The target is a MoaD/ThiS family protein, with this sequence: MKVKIKGVLHLKELIGNERELDIPENLKIGELLSCFLPQLKDLNSPMRILINGQSINFLNGMETLLKEGDEITFLPFATGG

The starting antibody Fv has a heavy chain (HC) and a light chain (LC), each numbered sequentially: VH: QVQLVQSGAEVKKPGSSVKVSCKASGGSLRDYRISWVRQAPGQGLEWMGWIVPKFDPVNYAQKFQGRVIITADESSNTAYMELNSLKSEDTAVYYCAKGPGYDDDWDSKDNKRGFDIWGQGTMVTVSS VL: DIVLTQTPLSLPVSLGDQASISCRSSQSLLLSDGSLYLHWYLQKPGQSPKLLIYKGSNRASGVPDRFSGSGSGTDFTLKISRVEAEDLGVYFCSQGLMILEITFGAGTKLELK

Predicted structure:
């Protein structure tokens, strides 16, 4: 299934401006991070993860299941650049 | 100690396909990211893609998107790379390699190493 | 894509020389925790590449301490304090930051004068 990932501000340098990924069905957001974006573990500052504009904190957190056509946005909380 | 052993050299005609195997021993393929890297004669290294067998996600280099298929078979502890629509410029040694590191333990540091184990390479010659 | 530029492309040496190889990245490979996502490989004649240095400065298992790596985010150096015959071959840098499009430098051939 296909999903899109996108980094905002300084996270663009790590994730890219926008990328399409072809992932297995029933992949969780935490598994996507471990497989595709493991370097995000090394950030000192907190980051927000939005799926279709909604924070994963209002979903199932890292256990949130991804769906065909999901848009995943990674943004810093309060960090510039 | 993990070892990666690849299938033997192949000679192919333009327009055909090749499927190279990469068998792991001394560890379970499921626990690794397996990458494929090629090297044309006298040239540098070119990454083709990777698979994480545990969950089956794949990622391909943009240059090879649509021509390469990377798979893994846990029962035989073997990864495969298939390259389609072969051209003479696809003549190269094809390597499988363990890495970049994968670990489903979010706190692990092993996913931060490069390609730490390489197969012996498989020469694929595409002749017209 | 992250472009890695290695210099020199060829480095003639005598055994016992100090050698220095440069890799420049088109973007910073430094994360905010201080991790450097640059790796070095050695490919000896007729062999597969072998990991030499990972994350800028960490020697892989079994790598002699005459090899050292350093870097500042975009500029990275591999040094060999005293070249031995077994060190001859091609050295590649690679970035591990953007694993969605992994890239290598073009290589530096360390060879006898």
């Amino acid at each position: 299934m296909k999903v899109k990932i996108k980094g905002v501000l300084h996270l663009k340098e790590l994730i890219g401006n926008e990328r399409e990924l072809d992932i297995p069905e029933n992949l969780k957001i935490g598994e996507l991070l471990s497989c595709f974006l493991p370097q995000l573990k090394d950030l000192n500052s907190p980051m927000r993860i939005l799926i279709n504009g909604q924070s994963i904190n209002f979903l199932n957190g890292m256990e949130t299941l991804l769906k065909e056509g999901d848009e995943i946005t990674f943004l810093p909380f309060a960090t510039g650049g | 100690q993990v070892q990666l052993v690849q299938s033997g050299a192949e000679v192919k005609k333009p327009g055909s396909s090749v499927k190279v195997s990469c068998k792991a021993s001394g560890g379970s393929l499921r626990d690794y990211r397996i990458s494929w890297v090629r090297q044309a004669p006298g040239q540098g290294l070119e990454w083709m893609g990777w698979i994480v067998p545990k969950f089956d996600p794949v990622n391909y280099a943009q240059k090879f998107q649509g021509r390469v298929i990377i798979t893994a078979d846990e029962s035989s502890n073997t990864a495969y790379m298939e390259l389609n629509s072969l051209k003479s410029e696809d003549t190269a040694v094809y390597y499988c390699a363990k890495g970049p590191g994968y670990d489903d333990d979010w706190d692990s540091k092993d996913n931060k190493r490069g390609f730490d184990i390489w197969g012996q390479g498989t020469m694929v010659t595409v002749s017209s | 894509d992250i472009v890695l530029t290695q210099t020199p492309l060829s480095l003639p040496v005598s055994l016992g020389d100090q050698a220095s190889i440069s890799c420049r990245s088109s973007q910073s490979l430094l994360l905010s925790d201080g991790s450097l996502y640059l790796h070095w490989y050695l490919q000896k004649p007729g062999q597969s590449p072998k990991l030499l240095i990972y994350k800028g400065s960490n020697r892989a298992s079994g790598v002699p301490d005459r090899f050292s790596g350093s870097g500042s985010g975009t500029d990275f150096t591999l040094k060999i304090s005293r070249v031995e015959a077994e060190d001859l071959g091609v050295y590649f840098c690679s970035q591990g930051l953007m694993i969605l499009e992994i890239t290598f430098g073009a290589g530096t051939k360390l060879e006898l004068k």

All structures and binding effects described here are model predictions, and experiments might show otherwise.

The first mutant combines LC S35V, G96Y and I99N. In the starting design, LC Ser35 grazes target Asp42, the backbone of LC Gly96 hydrogen-bonds to target Gln39, and LC Ile99 rests on target Phe36 and Pro38. By the score the mutant is far inferior, and it cannot be placed reliably on the target. A bulky ring replacing glycine, or a polar amide facing a hydrophobic patch, could be responsible.

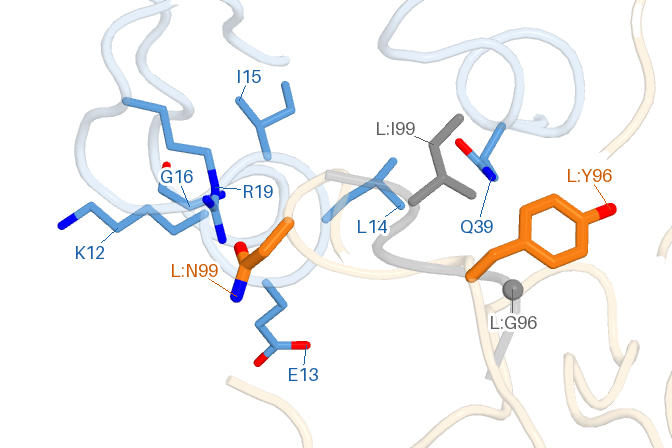
LC I99N and G96Y near target Leu14, Ile15 and Gln39, with the mutant laid onto the earlier pose (old side chains gray, new ones orange, target residues blue). In every panel, a dashed line is a polar contact in that particular model; a bond that most other predictions lack is treated as absent in the text.

Next come HC N111E, LC S32L and LC L97T. HC Asn111 has no stable partner, LC Ser32 hydrogen-bonds to target Asn44, and LC Leu97 lies against target Leu14 and Gln39. This mutant is inferior and binds in a different predicted pose. LC Leu32 covers target Asn44, Ser45 and Pro46, but LC Thr97 only brushes target Asp42, and HC Glu111 remains unpaired. Losing the leucine's hold on the helical target residues may outweigh the new packing.

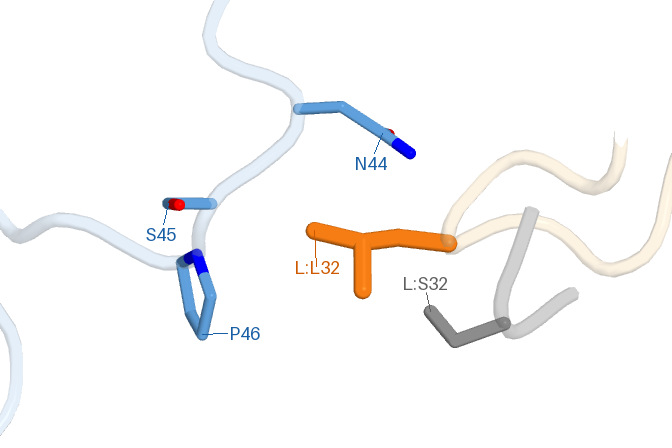
LC S32L beside target Asn44, Ser45 and Pro46, with the old binder laid onto the new pose.

HC F55L, HC N111D and LC I99G alter the unpaired HC Asn111 and two packing residues: HC Phe55, on target Leu27 and Glu31, and LC Ile99, on target Phe36 and Pro38. The result is far inferior, with no dependable pose. Shrinking two hydrophobic side chains at once plausibly leaves too little surface to seat the antibody.

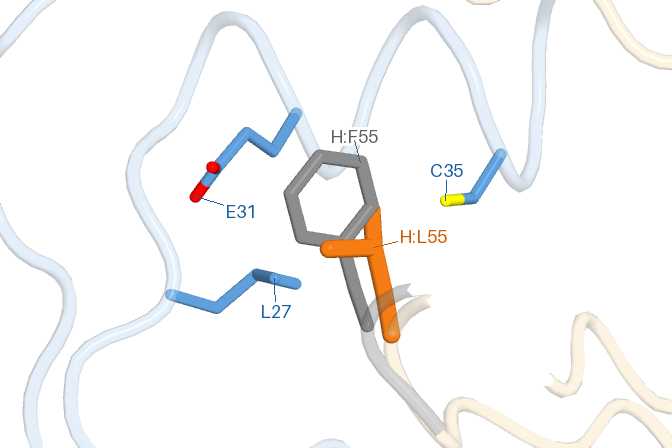
HC F55L with target Leu27, Glu31 and Cys35.

Three swaps in LC CDR3 follow: G96N, I99V and L100W. LC Gly96 bonds to target Gln39, LC Ile99 meets target Phe36 and Pro38, and LC Leu100 meets target Arg19 and Phe36. The mutant is superior by the score and becomes the best design so far, with all three swaps carried forward. LC Asn96 has no lasting contact, LC Val99 keeps the isoleucine's partners, and LC Trp100 reaches target Ile5, Ile15, Arg19 and Leu37. The broad indole suits this largely nonpolar surface and may drive the gain, although it is not tested alone.

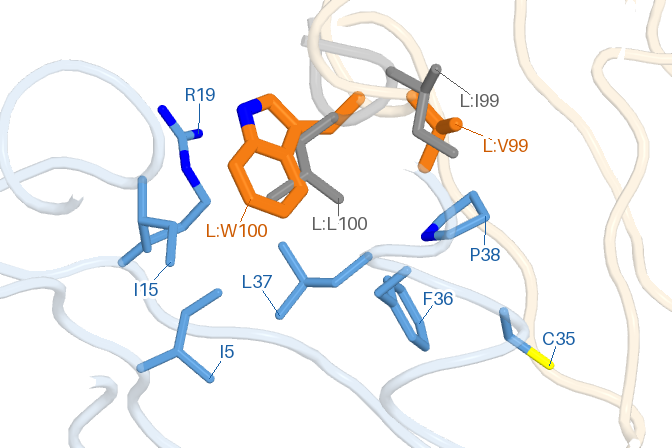
LC L100W and I99V among target Ile5, Ile15, Arg19, Phe36, Leu37 and Pro38.

HC P57S is paired with HC D103E. HC Pro57 sits against target Pro24, Cys35 and Phe36, while HC Asp103 makes a backbone hydrogen bond to target Ser34 and a salt bridge with target Lys41. The pair proves inferior. HC Ser57 retains only target Pro24, and HC Glu103 still touches both partners but without the salt bridge. Reduced hydrophobic cover and the lost charge pair are both plausible costs.

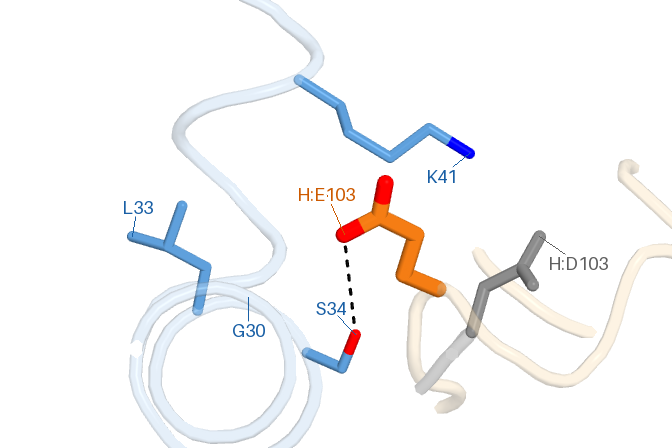
HC D103E near target Ser34 and Lys41.

In HC CDR3, D103T, D107E and N111R replace the aspartate bridging to target Lys41, another that grazes that lysine, and the free asparagine. The score rates this mutant far inferior. The pose shifts, HC Thr103 scarcely reaches target Ser34, and HC Glu107 has no steady partner. HC Arg111 gains a salt bridge with target Asp42, which apparently cannot offset the disturbance.

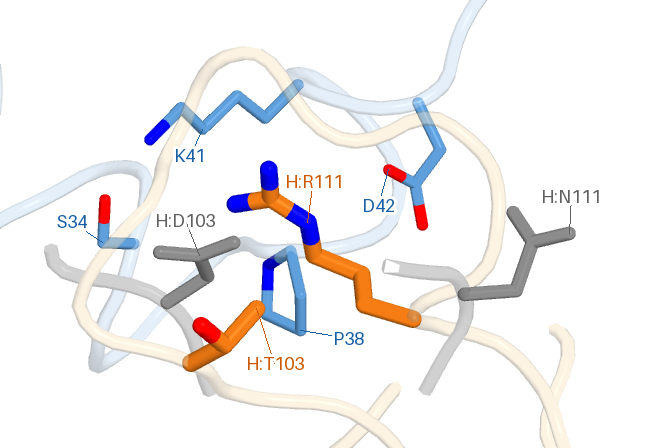
HC N111R and D103T near target Ser34, Lys41 and Asp42.

The next swaps are HC R33F and D107Y. HC Arg33, in CDR1, hydrogen-bonds to the backbone of target Cys35, and HC Asp107 lightly touches target Lys41. This combination is far inferior and yields no trustworthy pose. Phenylalanine cannot donate a hydrogen bond to a backbone carbonyl, a likely problem, though the tyrosine may also contribute.

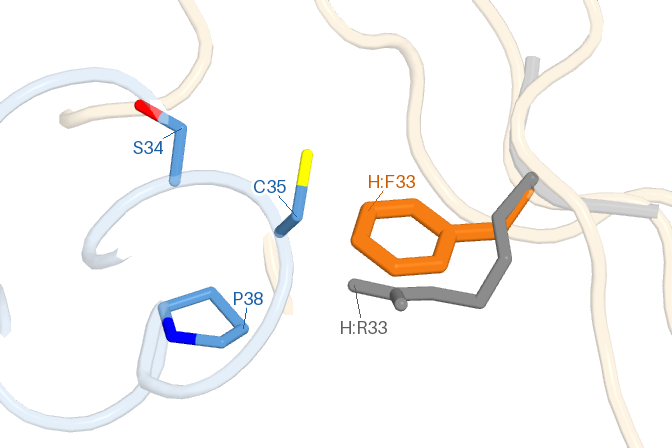
HC R33F near target Ser34, Cys35 and Pro38, with the mutant laid onto the earlier pose.

LC L31F and D33Y bring aromatic rings into CDR1. LC Leu31 contacts target Leu14, Gln39 and Leu43, and LC Asp33 lies close to the like-charged target Asp42. By the score the mutant is about level with the best design so far, which stays in place. LC Phe31 adds target Leu11, Leu40 and Asp42, while LC Tyr33 removes the charge repulsion and leans on target Leu43 and Asn44. These contacts look favorable and do not explain the lack of gain.

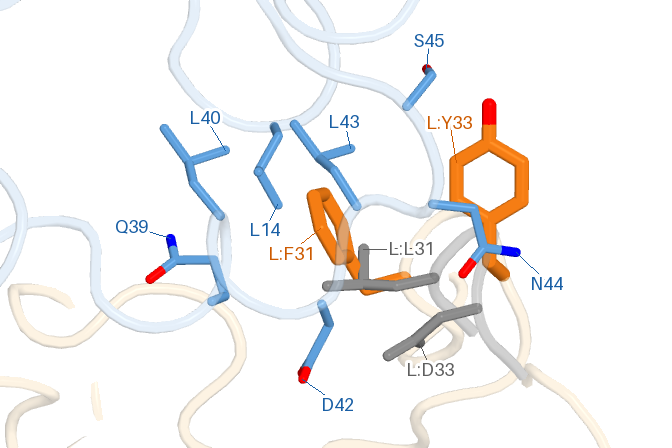
LC L31F and D33Y with target Leu14, Gln39, Asp42, Leu43 and Asn44.

HC F55S, N59Y and D103G change the ring on target Leu27 and Glu31, an asparagine at the edge of target Phe36, and the partner of target Lys41. A far inferior design results. HC Tyr59 now packs against target Phe36, but HC Ser55 hardly reaches target Glu31 and HC Gly103 holds nothing. Target Leu14 also loses LC Leu31 and Leu97, suggesting that the disruption spreads across the interface.

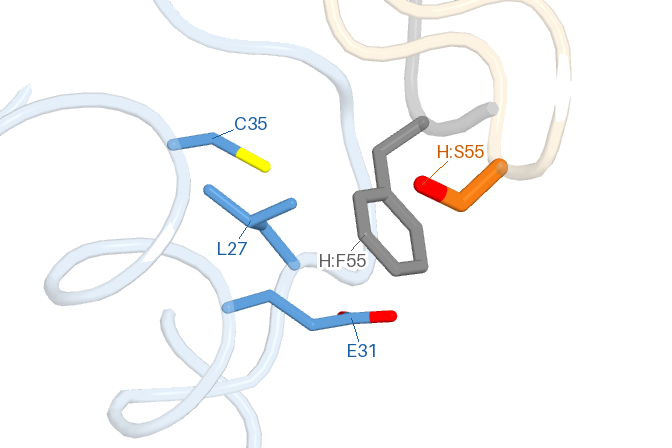
HC F55S facing target Leu27, Glu31 and Cys35.

With LC S32K and M98I, the affected residues are the serine bonded to target Asn44 and the methionine lying on target Leu14 and Gln39. The mutant scores as far inferior. LC Lys32 turns to target His10, and LC Ile98 only skims the methionine's partners. New hydrogen bonds elsewhere do not compensate. A long, flexible side chain may fit here better than a branched one, although the lost serine bonds could matter too.

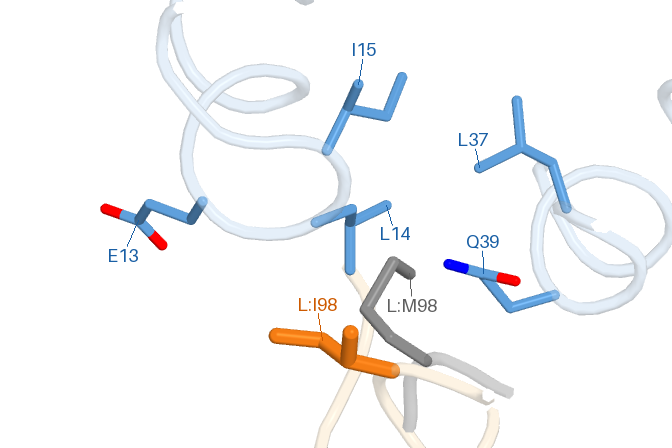
LC M98I near target Leu14, Ile15 and Gln39.

Another mutant carries HC P57D, HC D104I and LC S35K. HC Pro57 covers target Pro24, Cys35 and Phe36, whereas HC Asp104 and LC Ser35 merely brush target Ser34 and Asp42, respectively. It is far inferior by the score. In a different pose, HC Asp57 forms a salt bridge with target Arg19, and the other new residues make little or no contact. A carboxylate is probably unwelcome on the nonpolar patch that the proline occupied.

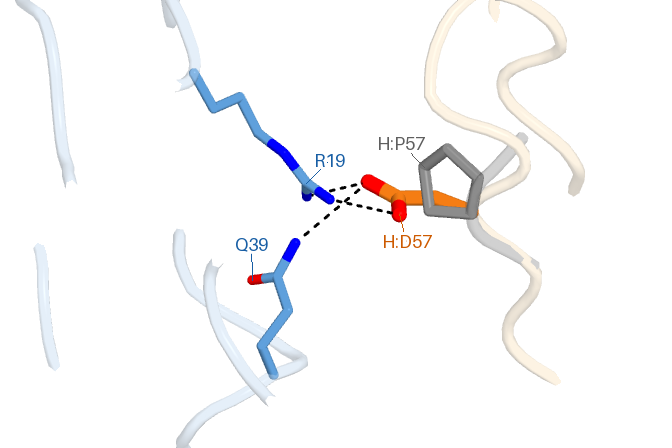
HC P57D with target Arg19 and Gln39, with the old binder laid onto the new pose.

HC Y102K, D104A and N111F all fall in CDR3, where HC Tyr102 rests on target Ser34 and Cys35, HC Asp104 grazes target Ser34, and HC Asn111 is free. The outcome is far inferior. HC Lys102 and Ala104 have no stable contacts, and although HC Phe111 finds target Pro38 and Gln39, LC Tyr37 loses its hydrogen bond to target Asp42. The new ring may disturb its neighbors while failing to replace the tyrosine's packing.

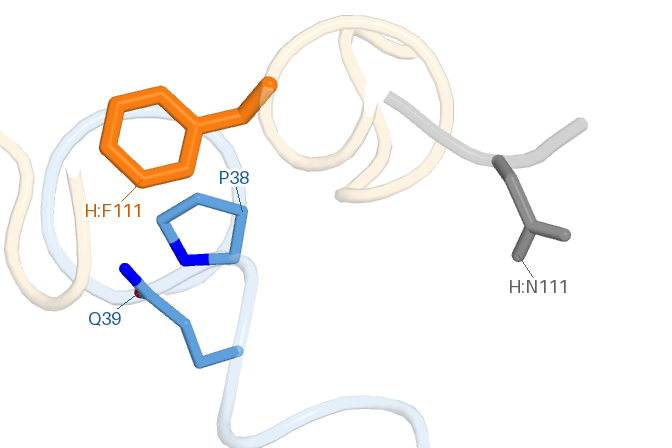
HC N111F against target Pro38 and Gln39, with the old binder laid onto the new pose.

HC R33M, N59I and G101M replace the arginine bonded to target Cys35 and two residues that lightly touch target Phe36 and Pro38, respectively. This mutant is far inferior, and its pose is unresolved. Methionine, like phenylalanine, lacks the arginine's hydrogen-bond donors, and a long side chain in place of HC Gly101 may add crowding.

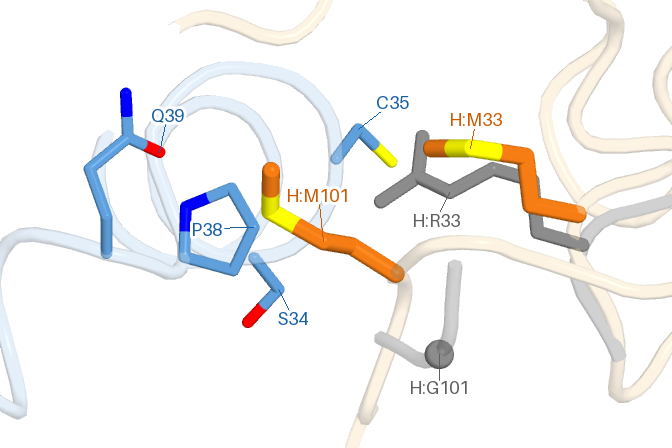
HC R33M and G101M near target Ser34, Cys35, Pro38 and Gln39.

HC R33F is then combined with LC W100D, altering both the bond to target Cys35 and the indole on target Ile5, Ile15, Arg19 and Leu37. By the score this pair is far inferior, again without a reliable pose. Aspartate is a poor match for so nonpolar a site, but its effect is uncertain because every mutant lacking HC Arg33 loses its pose.

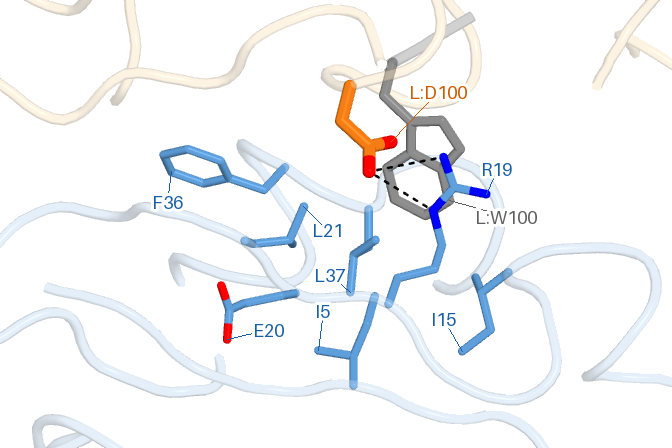
LC W100D near target Ile5, Ile15, Arg19 and Leu37.

HC P57V and D104K exchange the proline on target Pro24, Cys35 and Phe36 and the aspartate grazing target Ser34. The score finds this mutant superior, and both swaps are carried forward in the best design so far. HC Val57 keeps the proline's partners and adds target Leu27, HC Trp50 regains contact with target Cys35, and HC Lys104 has no steady partner. Fuller hydrophobic packing would fit the poorer results with serine and aspartate at HC position 57, though an indirect effect of the lysine remains possible.

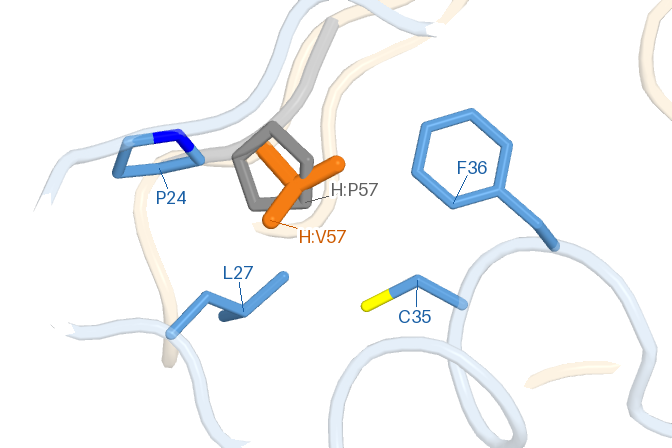
HC P57V against target Pro24, Leu27, Cys35 and Phe36.

LC V99G and W100L act on the valine touching target Phe36 and the tryptophan now spanning target Ile5, Arg19, Phe36 and Leu37. Together they are far inferior. LC Gly99 just brushes target Gln39, and LC Leu100 keeps much of the site but not target Leu37. HC Val57 also slips off target Pro24, Leu27 and Phe36 onto other residues, so bulk in LC CDR3 may help keep both chains aligned.

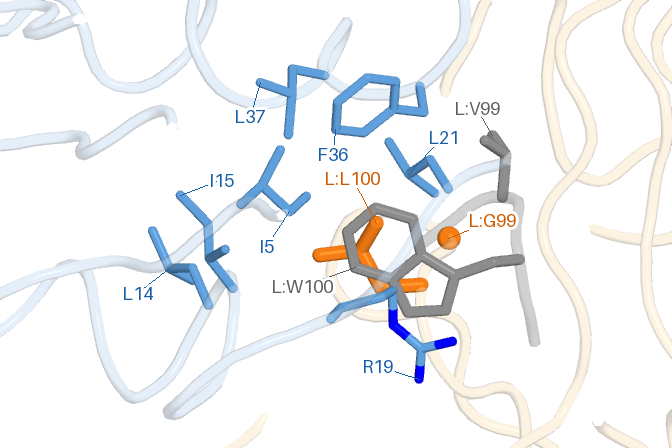
LC W100L and V99G near target Ile5, Ile15, Arg19, Phe36 and Leu37.

HC F55K and LC V99M replace the ring on target Leu27, Glu31 and Cys35 and the valine on target Phe36. The mutant is far inferior by the score. LC Met99 covers target Phe36 and Pro38, but LC Trp100 loses target Phe36. HC Lys55 gives up target Leu27 and forms no salt bridge with target Glu31. Since leucine and serine here also accompany large declines, the aromatic ring probably matters.

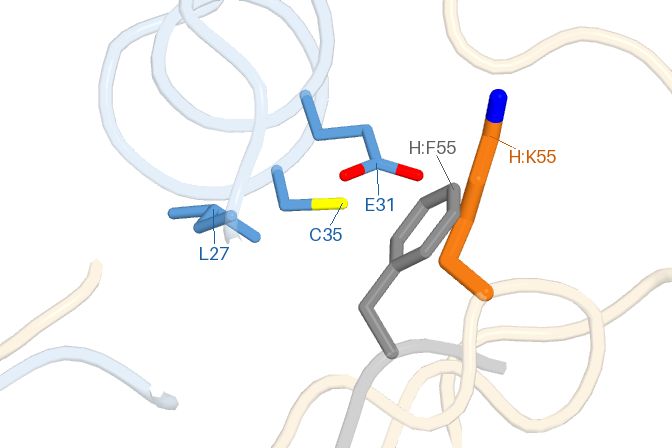
HC F55K with target Leu27, Glu31 and Cys35.

HC W106A and LC V99L change a tryptophan lying on target Ser34 and Lys41 and the valine on target Phe36. The score is essentially unchanged, and neither swap is kept. HC Ala106 has no stable contact, while LC Leu99 moves to target Pro38. Either the tryptophan contributes little despite its size, or the leucine makes up for its loss.

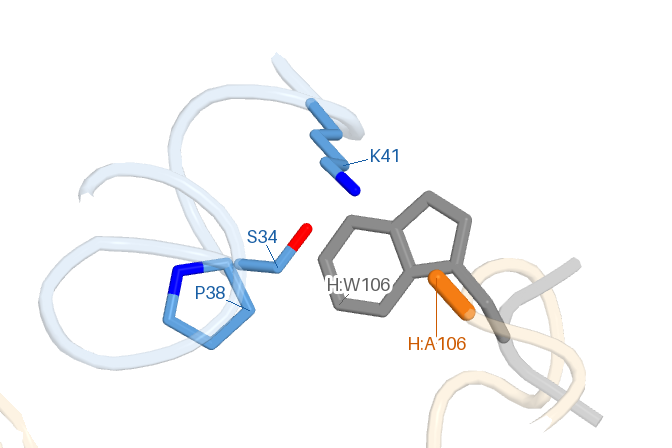
HC W106A near target Ser34, Pro38 and Lys41.

The best design overall carries HC P57V and D104K with LC G96N, I99V and L100W. It is far superior to the start by the score, and its interface is predicted with confidence.

Its sequence is: VH: QVQLVQSGAEVKKPGSSVKVSCKASGGSLRDYRISWVRQAPGQGLEWMGWIVPKFDVVNYAQKFQGRVIITADESSNTAYMELNSLKSEDTAVYYCAKGPGYDKDWDSKDNKRGFDIWGQGTMVTVSS VL: DIVLTQTPLSLPVSLGDQASISCRSSQSLLLSDGSLYLHWYLQKPGQSPKLLIYKGSNRASGVPDRFSGSGSGTDFTLKISRVEAEDLGVYFCSQNLMVWEITFGAGTKLELK

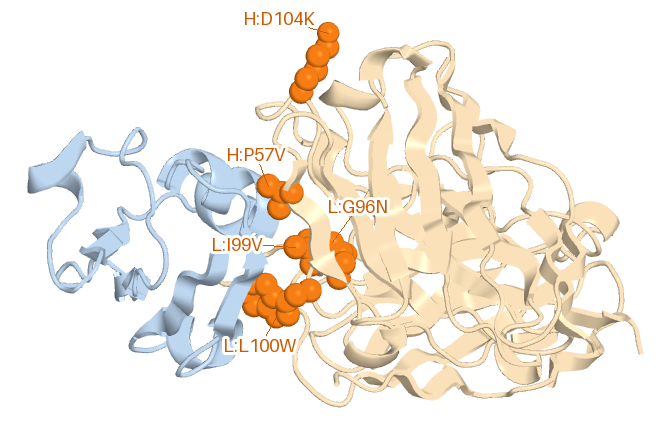
The final complex, with the target pale blue, the binder pale orange and the side chains that differ from the start as orange spheres.

The predictions favor a binder that covers the nonpolar surface around target Cys35 and Phe36 from both chains. On the HC side, this means an aromatic ring at position 55 and a compact hydrophobic residue such as valine at 57, both reaching target Leu27, with HC Trp50 and Val52 alongside. On the LC side, it means valine or a similar aliphatic residue at 99 and tryptophan at 100, extending to target Ile5, Arg19 and Leu37. LC Leu31, Leu97 and Met98 supply the packing around target Leu14 and Gln39.

Among polar contacts, the predictions most consistently favor HC Arg33 bonding to the backbone of target Cys35, and the best design also retains the salt bridge from HC Lys112 to target Asp42. Keeping HC Tyr102 and Asp103 looks prudent, whereas HC position 106 and LC positions 31 and 33 appear more tolerant. The predictions disfavor polar residues or glycine at the hydrophobic positions, and trading established packing for a new salt bridge. Because the swaps are all made in groups, these preferences remain inferences from patterns across the mutants.